The target is a nucleotidyl transferase of the AbiEii/AbiGii toxin family, from Actinomycetota.

Target sequence: MVELVPYRPDEILEVLERHNVLYVVIGGFAAELRGSPYVTRDVDVTPARTRENFTRLAASLRELDAKLRVADMDEPLAIPLDERTFGQGTTWTFVTKHGYLDIALLPDGTRGYDDLKRSATHEQITDSVTIMVAALADVIRSKEAAGREKDRAVLPILRQVLERSRLKDRDDYGMEL

Starting minibinder, 63 residues: DKEKELKKAVIYLKIFDPEVYKELLSKGYKEIFNPEAFEEFRKFLKEKYPDVYEELVEFLKKQ

The predicted pose of the binder on its target:
Amino acid sequence: MVELVPYRPDEILEVLERHNVLYVVIGGFAAELRGSPYVTRDVDVTPARTRENFTRLAASLRELDAKLRVADMDEPLAIPLDERTFGQGTTWTFVTKHGYLDIALLPDGTRGYDDLKRSATHEQITDSVTIMVAALADVIRSKEAAGREKDRAVLPILRQVLERSRLKDRDDYGMEL
Amino acid sequence: DKEKELKKAVIYLKIFDPEVYKELLSKGYKEIFNPEAFEEFRKFLKEKYPDVYEELVEFLKKQ
């Protein structure tokens, strides 16, 4: 019965991109792309909160064969996936054929998509997949606001990674003399 | 099993029929995790919200 859930984040994100979903990659995967040493097995995204975008997101989730992970249930729940799915609540935890995908409309410490988009940048993760990724400072801000034990554990390292990236930028700029 | 089916039903209503869900909460059906409460819940839906009841039955069949 129990099978290992795959971890193919590029396949998940390829589907979202092909469906033209507006979203920002956040959380541990964003941190990893920004230089964090911590590995993650989830893809976390914050989509724009429009009916049109929810329609596109729902179509992506249907292609991914996404099912809702429910606490205290062994089997994921096959809920209808359409624009109504995201009308009640702010977070959804899905298992897909390519791995775990978490939707957070309003990550702690943020005002959602438009807030995160301000500092997000496009990052190419494969030859054919380019995604919008939250700035590391925003990942840190969100984890500080969340304040969970797991967030507190990783924050010192994430701050160190951020500081090093800023010092590297200053050193590179100065070396262009 | 029945507790599991009840949980699925509550999740479905919360997402897809939130006004019916809110009415159920106001009537105290929050304790629907026992067989007697579940039967009263189904009876209420079938009588007052037959369209919602049919959607819920179809959803549960697909599980």

The site, spanning target residues L68 to Q88, is mostly loop, with R84 and T85 in a helix. Below, residues numbered up to 63 are the binder's, and higher numbers are the target's. Every structure and every gain, loss or tie was computed rather than measured.

## Variant 1

Introducing I to A at position 11 and K to N at position 62 gave far looser predicted binding. In helix 1, I11 had rested against target V70 and L77, while K62 had no stable contact. No reliable pose remained, plausibly because alanine was too short for that hydrophobic patch.

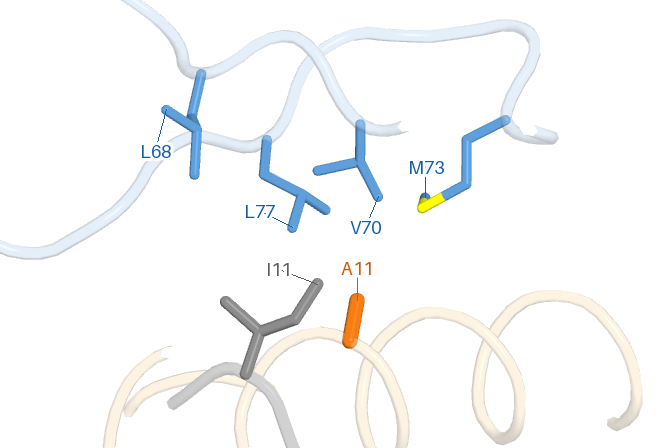
I to A at position 11 near target V70 and L77, with the old side chain gray, the new orange and target residues blue. Each close-up shows one of several predicted models, with close polar atoms joined by dashes; the text goes by what most predictions agree on, which may be fewer bonds.

## Variant 2

With F to Y at position 59, predicted affinity fell sharply. F59, in helix 4, had lain against target L77, I79 and P80. The binder could no longer be placed confidently, suggesting that this nonpolar surface accommodated the added hydroxyl poorly.

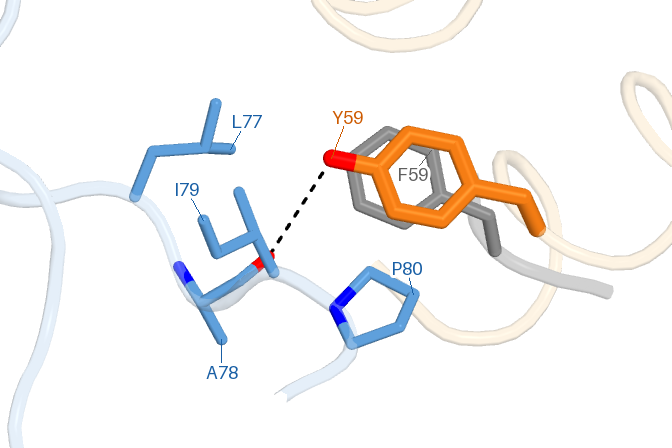
F to Y at position 59, beside target L77, I79 and P80.

## Variant 3

Carrying I to M at position 11 and F to M at position 59, the binder formed a far weaker modelled interaction than the running best. Two contacts with target L77 passed to flexible side chains at once, perhaps explaining why no dependable pose emerged.

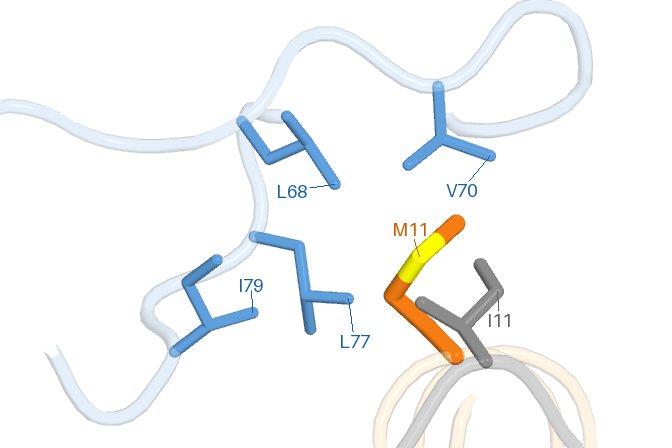
I to M at position 11, near target V70 and L77.

## Variant 4

Bearing D to Y at position 17, the binder was predicted to bind more strongly, and became the running best. This loop position went from no stable contact to grazing target R84, too little to explain the gain.

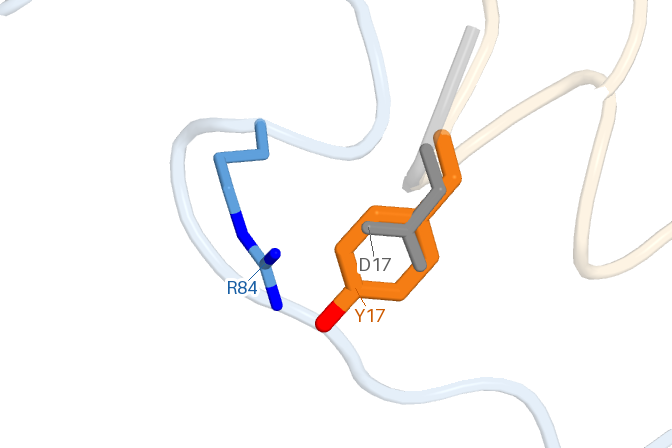
D to Y at position 17, with target R84.

## Variant 5

For K to Y at position 8 and F to Y at position 16, the computed verdict was impairment. Y8 still met target M73 and L77, and Y16 added hydrogen bonds to T85 and the P80 backbone. However, binder K7 lost its hydrogen bond to the A71 backbone, possibly outweighing them.

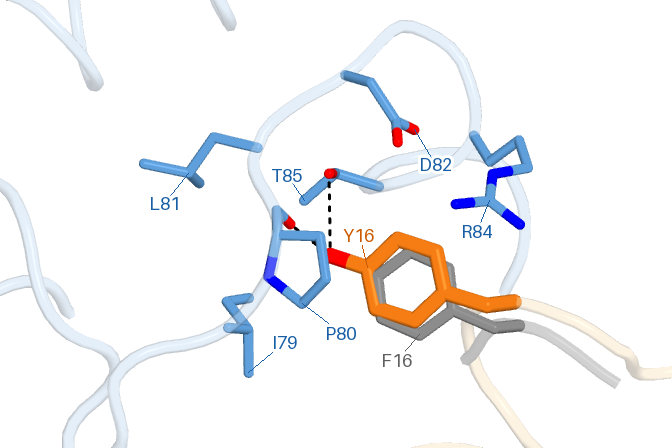
F to Y at position 16, near target P80, R84 and T85.

## Variant 6

Introducing F to L at position 16 loosened predicted binding. Leucine still touched target P80 and R84, but binder F59 lost contact with P80. An aromatic ring may seat this region better than a smaller, branched side chain.

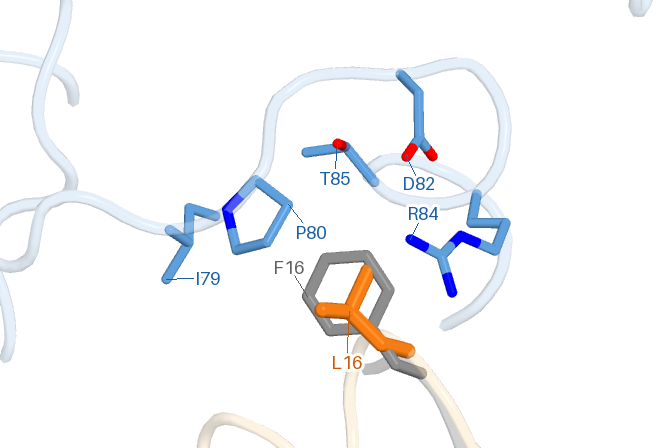
F to L at position 16, beside target P80 and R84.

## Variant 7

With F to I at position 16 and Y to N at position 17, predicted affinity dropped steeply. I16 still met target P80 and R84, but N17 made no lasting contact. Although binder I15 reached I79, F59 lost both I79 and P80, again suggesting disturbed packing without the ring.

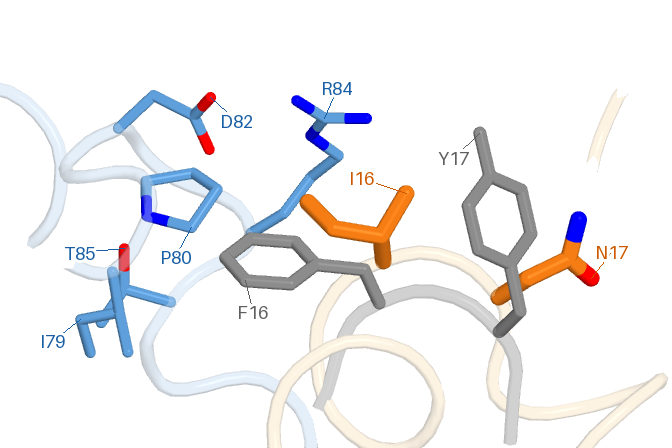
F to I at position 16 and Y to N at position 17, near target P80 and R84.

## Variant 8

Carrying K to I at positions 7 and 8, the binder formed a far weaker predicted interaction, with no trustworthy pose. Both lysines had leaned on target M73, and K8 also on L77. K7 had also made a hydrogen bond to the A71 backbone and a salt bridge with D72, chemistry that an isoleucine side chain cannot supply.

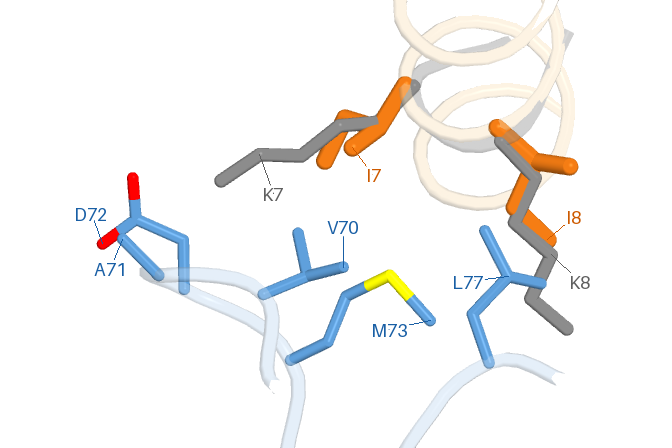
K to I at positions 7 and 8, near target A71, D72, M73 and L77.

## Variant 9

Bearing K to H at position 4 and I to V at position 11, the binder had about the same predicted affinity. Position 4 traded a faint touch on target D74 for contact with M73, while the smaller V11 still reached V70 and L77. The running best stayed in place.

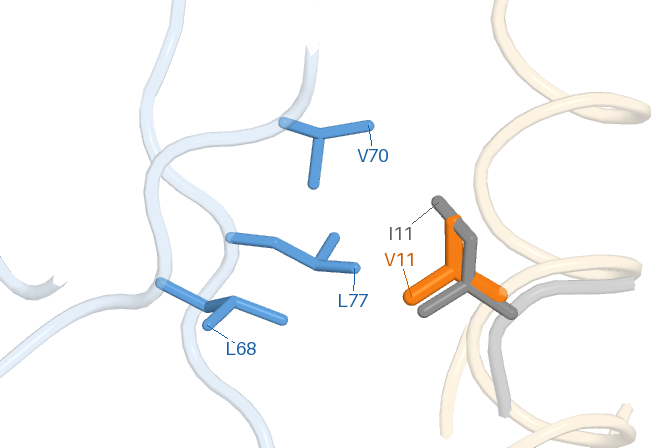
I to V at position 11, with target L68, V70 and L77.

## Variant 10

For I to V at position 11 and Y to F at position 12, the computed verdict was improvement, and both were carried forward. V11 retained target V70 and L77, F12 retained P80, and binder F16 gained T85. Removing a hydroxyl beside the nonpolar proline may have helped, though that mutation was never tested alone.

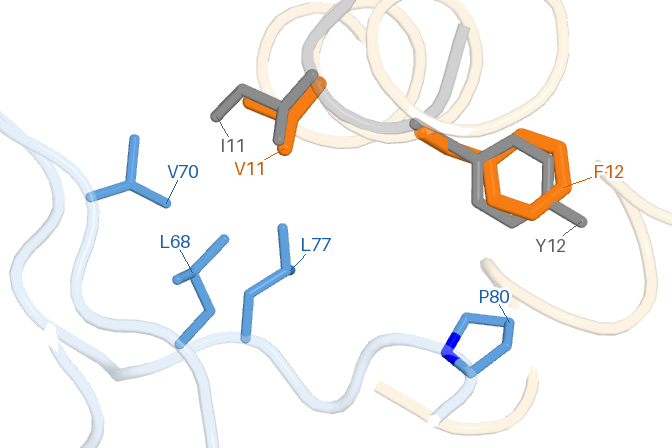
I to V at position 11 and Y to F at position 12, near target V70, L77 and P80.

## Variant 11

Introducing F to Y at position 16 and F to M at position 59 tightened predicted binding, giving a new running best. Y16 added contact with target I79 and a hydrogen bond to T85, while M59 released L77 but held I79 and P80. Each mutation had appeared in a losing pair, so the surrounding sequence apparently mattered.

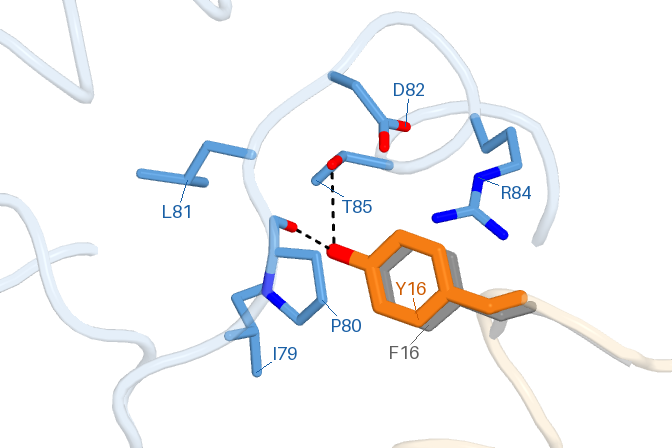
F to Y at position 16, among target I79, P80, R84 and T85.

## Variant 12

With Y to E at position 16 and Q to V at position 63, predicted affinity plunged and the pose became uncertain. Glutamate put a charge where a ring had covered target I79, P80, R84 and T85. Valine replaced a glutamine hydrogen-bonded to the A78 backbone. Either could have been responsible.

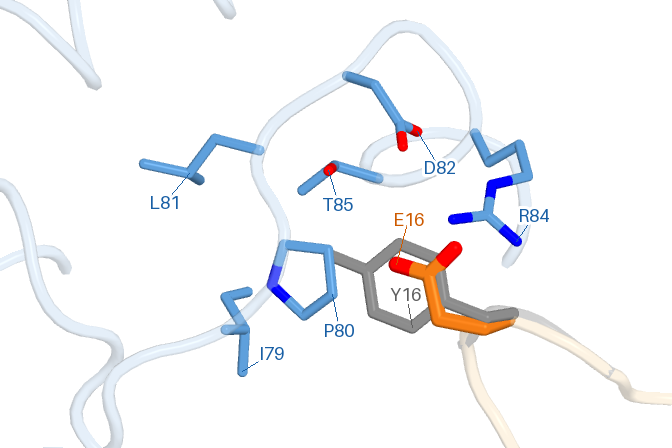
Y to E at position 16, overlaid on the earlier design's pose near target P80, R84 and T85.

## Variant 13

Carrying E to Q at position 55 and M to W at position 59, the binder formed a far weaker modelled interaction. Neutral Q55 lost the salt bridge to target R84. W59 gained L77 and a hydrogen bond to the A78 backbone, but binder Y16 lost I79 and Q63 stopped packing against A78, perhaps crowded by the bulky tryptophan.

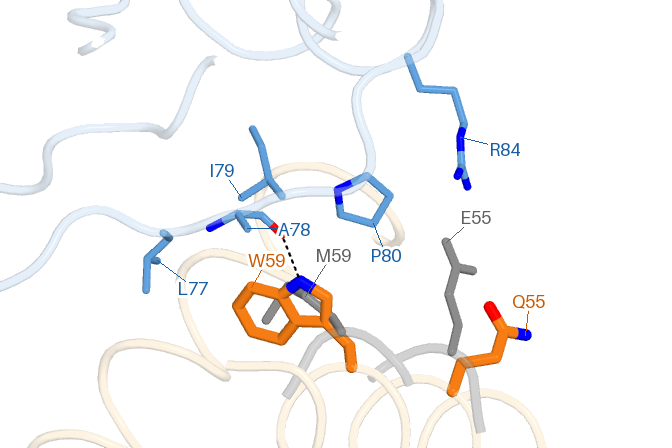
E to Q at position 55 and M to W at position 59, near target A78, I79, P80 and R84.

## Variant 14

Bearing K to A at position 14 and E to A at position 55, the binder was predicted to bind less strongly. Position 14 only brushed target Q88 either way. The R84 salt bridge vanished and binder M59 left I79 and P80, suggesting that E55 helped hold helix 4 in place.

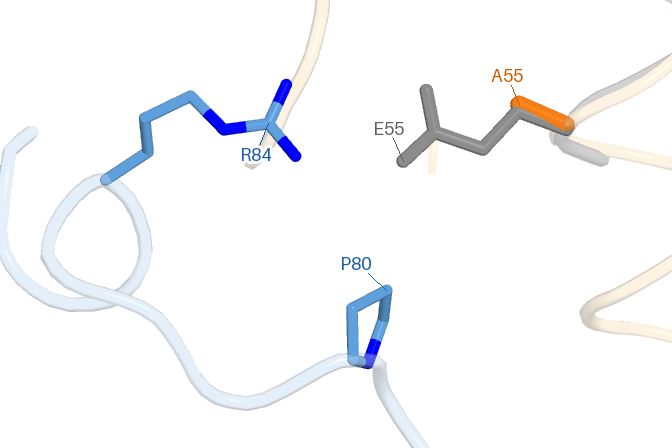
E to A at position 55, with target P80 and R84.

## Variant 15

For Y to F at position 16 and E to D at position 36, the computed verdict was essentially no change, and neither was kept. F16 preserved the ring's packing without the hydrogen bond to target T85. Position 36, in helix 3, had no stable target contact before or after.

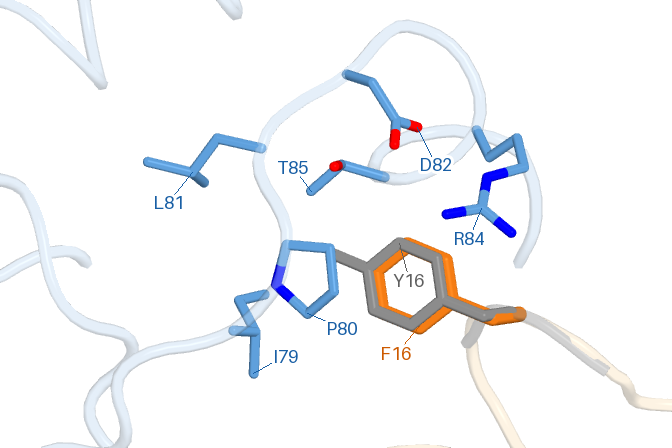
Y to F at position 16, near target P80 and T85.

## Variant 16

Introducing Y to R at position 16 and Y to V at position 17 greatly loosened predicted binding. R16 formed a salt bridge with target D82 and hydrogen bonds to T85 and the P80 backbone, but packed only against P80 and lay near the positive R84. V17 lost the light touch on R84. Repulsion and lost ring packing may have outweighed the gains, which included binder I15 reaching I79 and Q63 reaching L77.

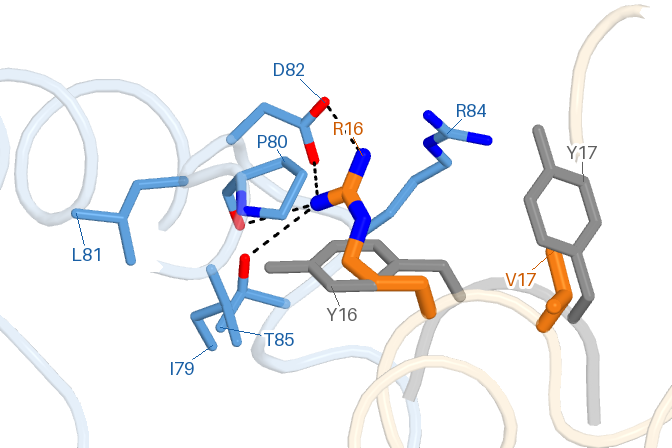
Y to R at position 16 and Y to V at position 17, near target D82, R84 and T85.

## Variant 17

With Q to W at position 63, predicted affinity fell sharply, leaving no convincing pose. The terminal glutamine had nestled against target A78 and hydrogen-bonded to its backbone, an arrangement for which tryptophan was probably too large.

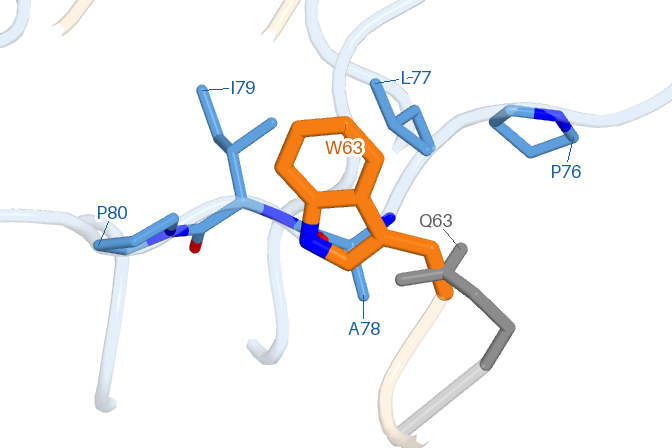
Q to W at position 63, overlaid on the earlier design's pose near target L77 and A78.

## Variant 18

Carrying only Y to F at position 16, the binder roughly matched the running best in predicted strength, and Y16 stayed. Phenylalanine covered the same four target residues, so the T85 hydrogen bond seemed dispensable. This pointed to M59 as the likelier source of the gain in variant 11.

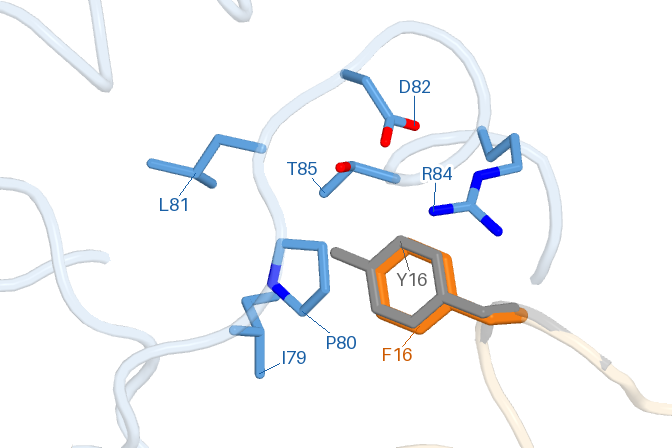
Y to F at position 16, among target I79, P80, R84 and T85.

## Variant 19

Bearing K to R at position 7 and M to D at position 59, the binder was predicted to bind far less strongly and had no reliable pose. K7 by then only skimmed target D72 and M73, and arginine kept its charge. The likelier cause was aspartate, whose charge would be costly to bury against I79 and P80.

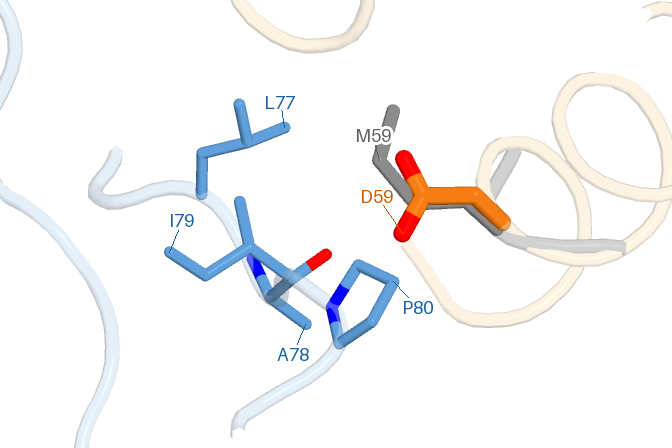
M to D at position 59, overlaid on the earlier design's pose near target I79 and P80.

## The final design

The best design was variant 11, predicted to bind far better than the start. It carried I to V at position 11, Y to F at position 12, F to Y at position 16, D to Y at position 17 and F to M at position 59.

Final sequence: DKEKELKKAVVFLKIYYPEVYKELLSKGYKEIFNPEAFEEFRKFLKEKYPDVYEELVEMLKKQ

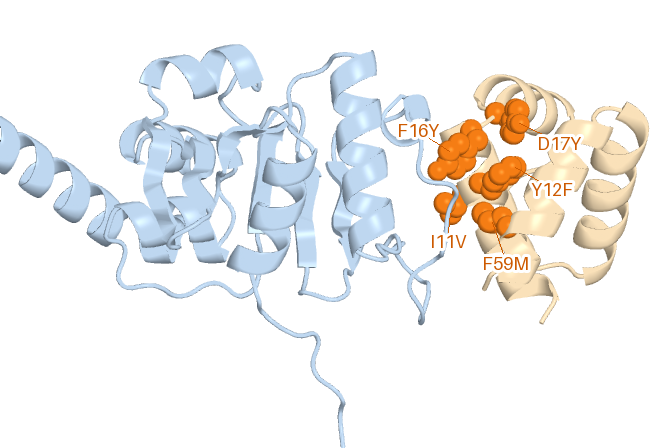
The final complex, with the target pale blue, the binder pale orange and side chains that differ from the start as orange spheres.

The predictions favored a hydrophobic face along the target's loop: valine or isoleucine at binder position 11 against V70 and L77, phenylalanine at 12 against P80, and phenylalanine or tyrosine at 16 across I79, P80, R84 and T85. In that setting they favored methionine at 59 against I79 and P80. Tyrosine was preferred to aspartate at 17, for unclear reasons. At the edges, the favored design kept K8 along M73 and L77, E55 paired with R84, and Q63 bonded to the A78 backbone.

The predictions disfavored aliphatic or charged residues at 16, tyrosine, tryptophan or aspartate at 59, and tryptophan at 63. They also went against alanine or methionine at 11, isoleucines at 7 and 8, and loss of the charge at 55, although many of these mutations were tested only in pairs. Extra hydrogen bonds did not rescue predicted binding when existing packing was lost.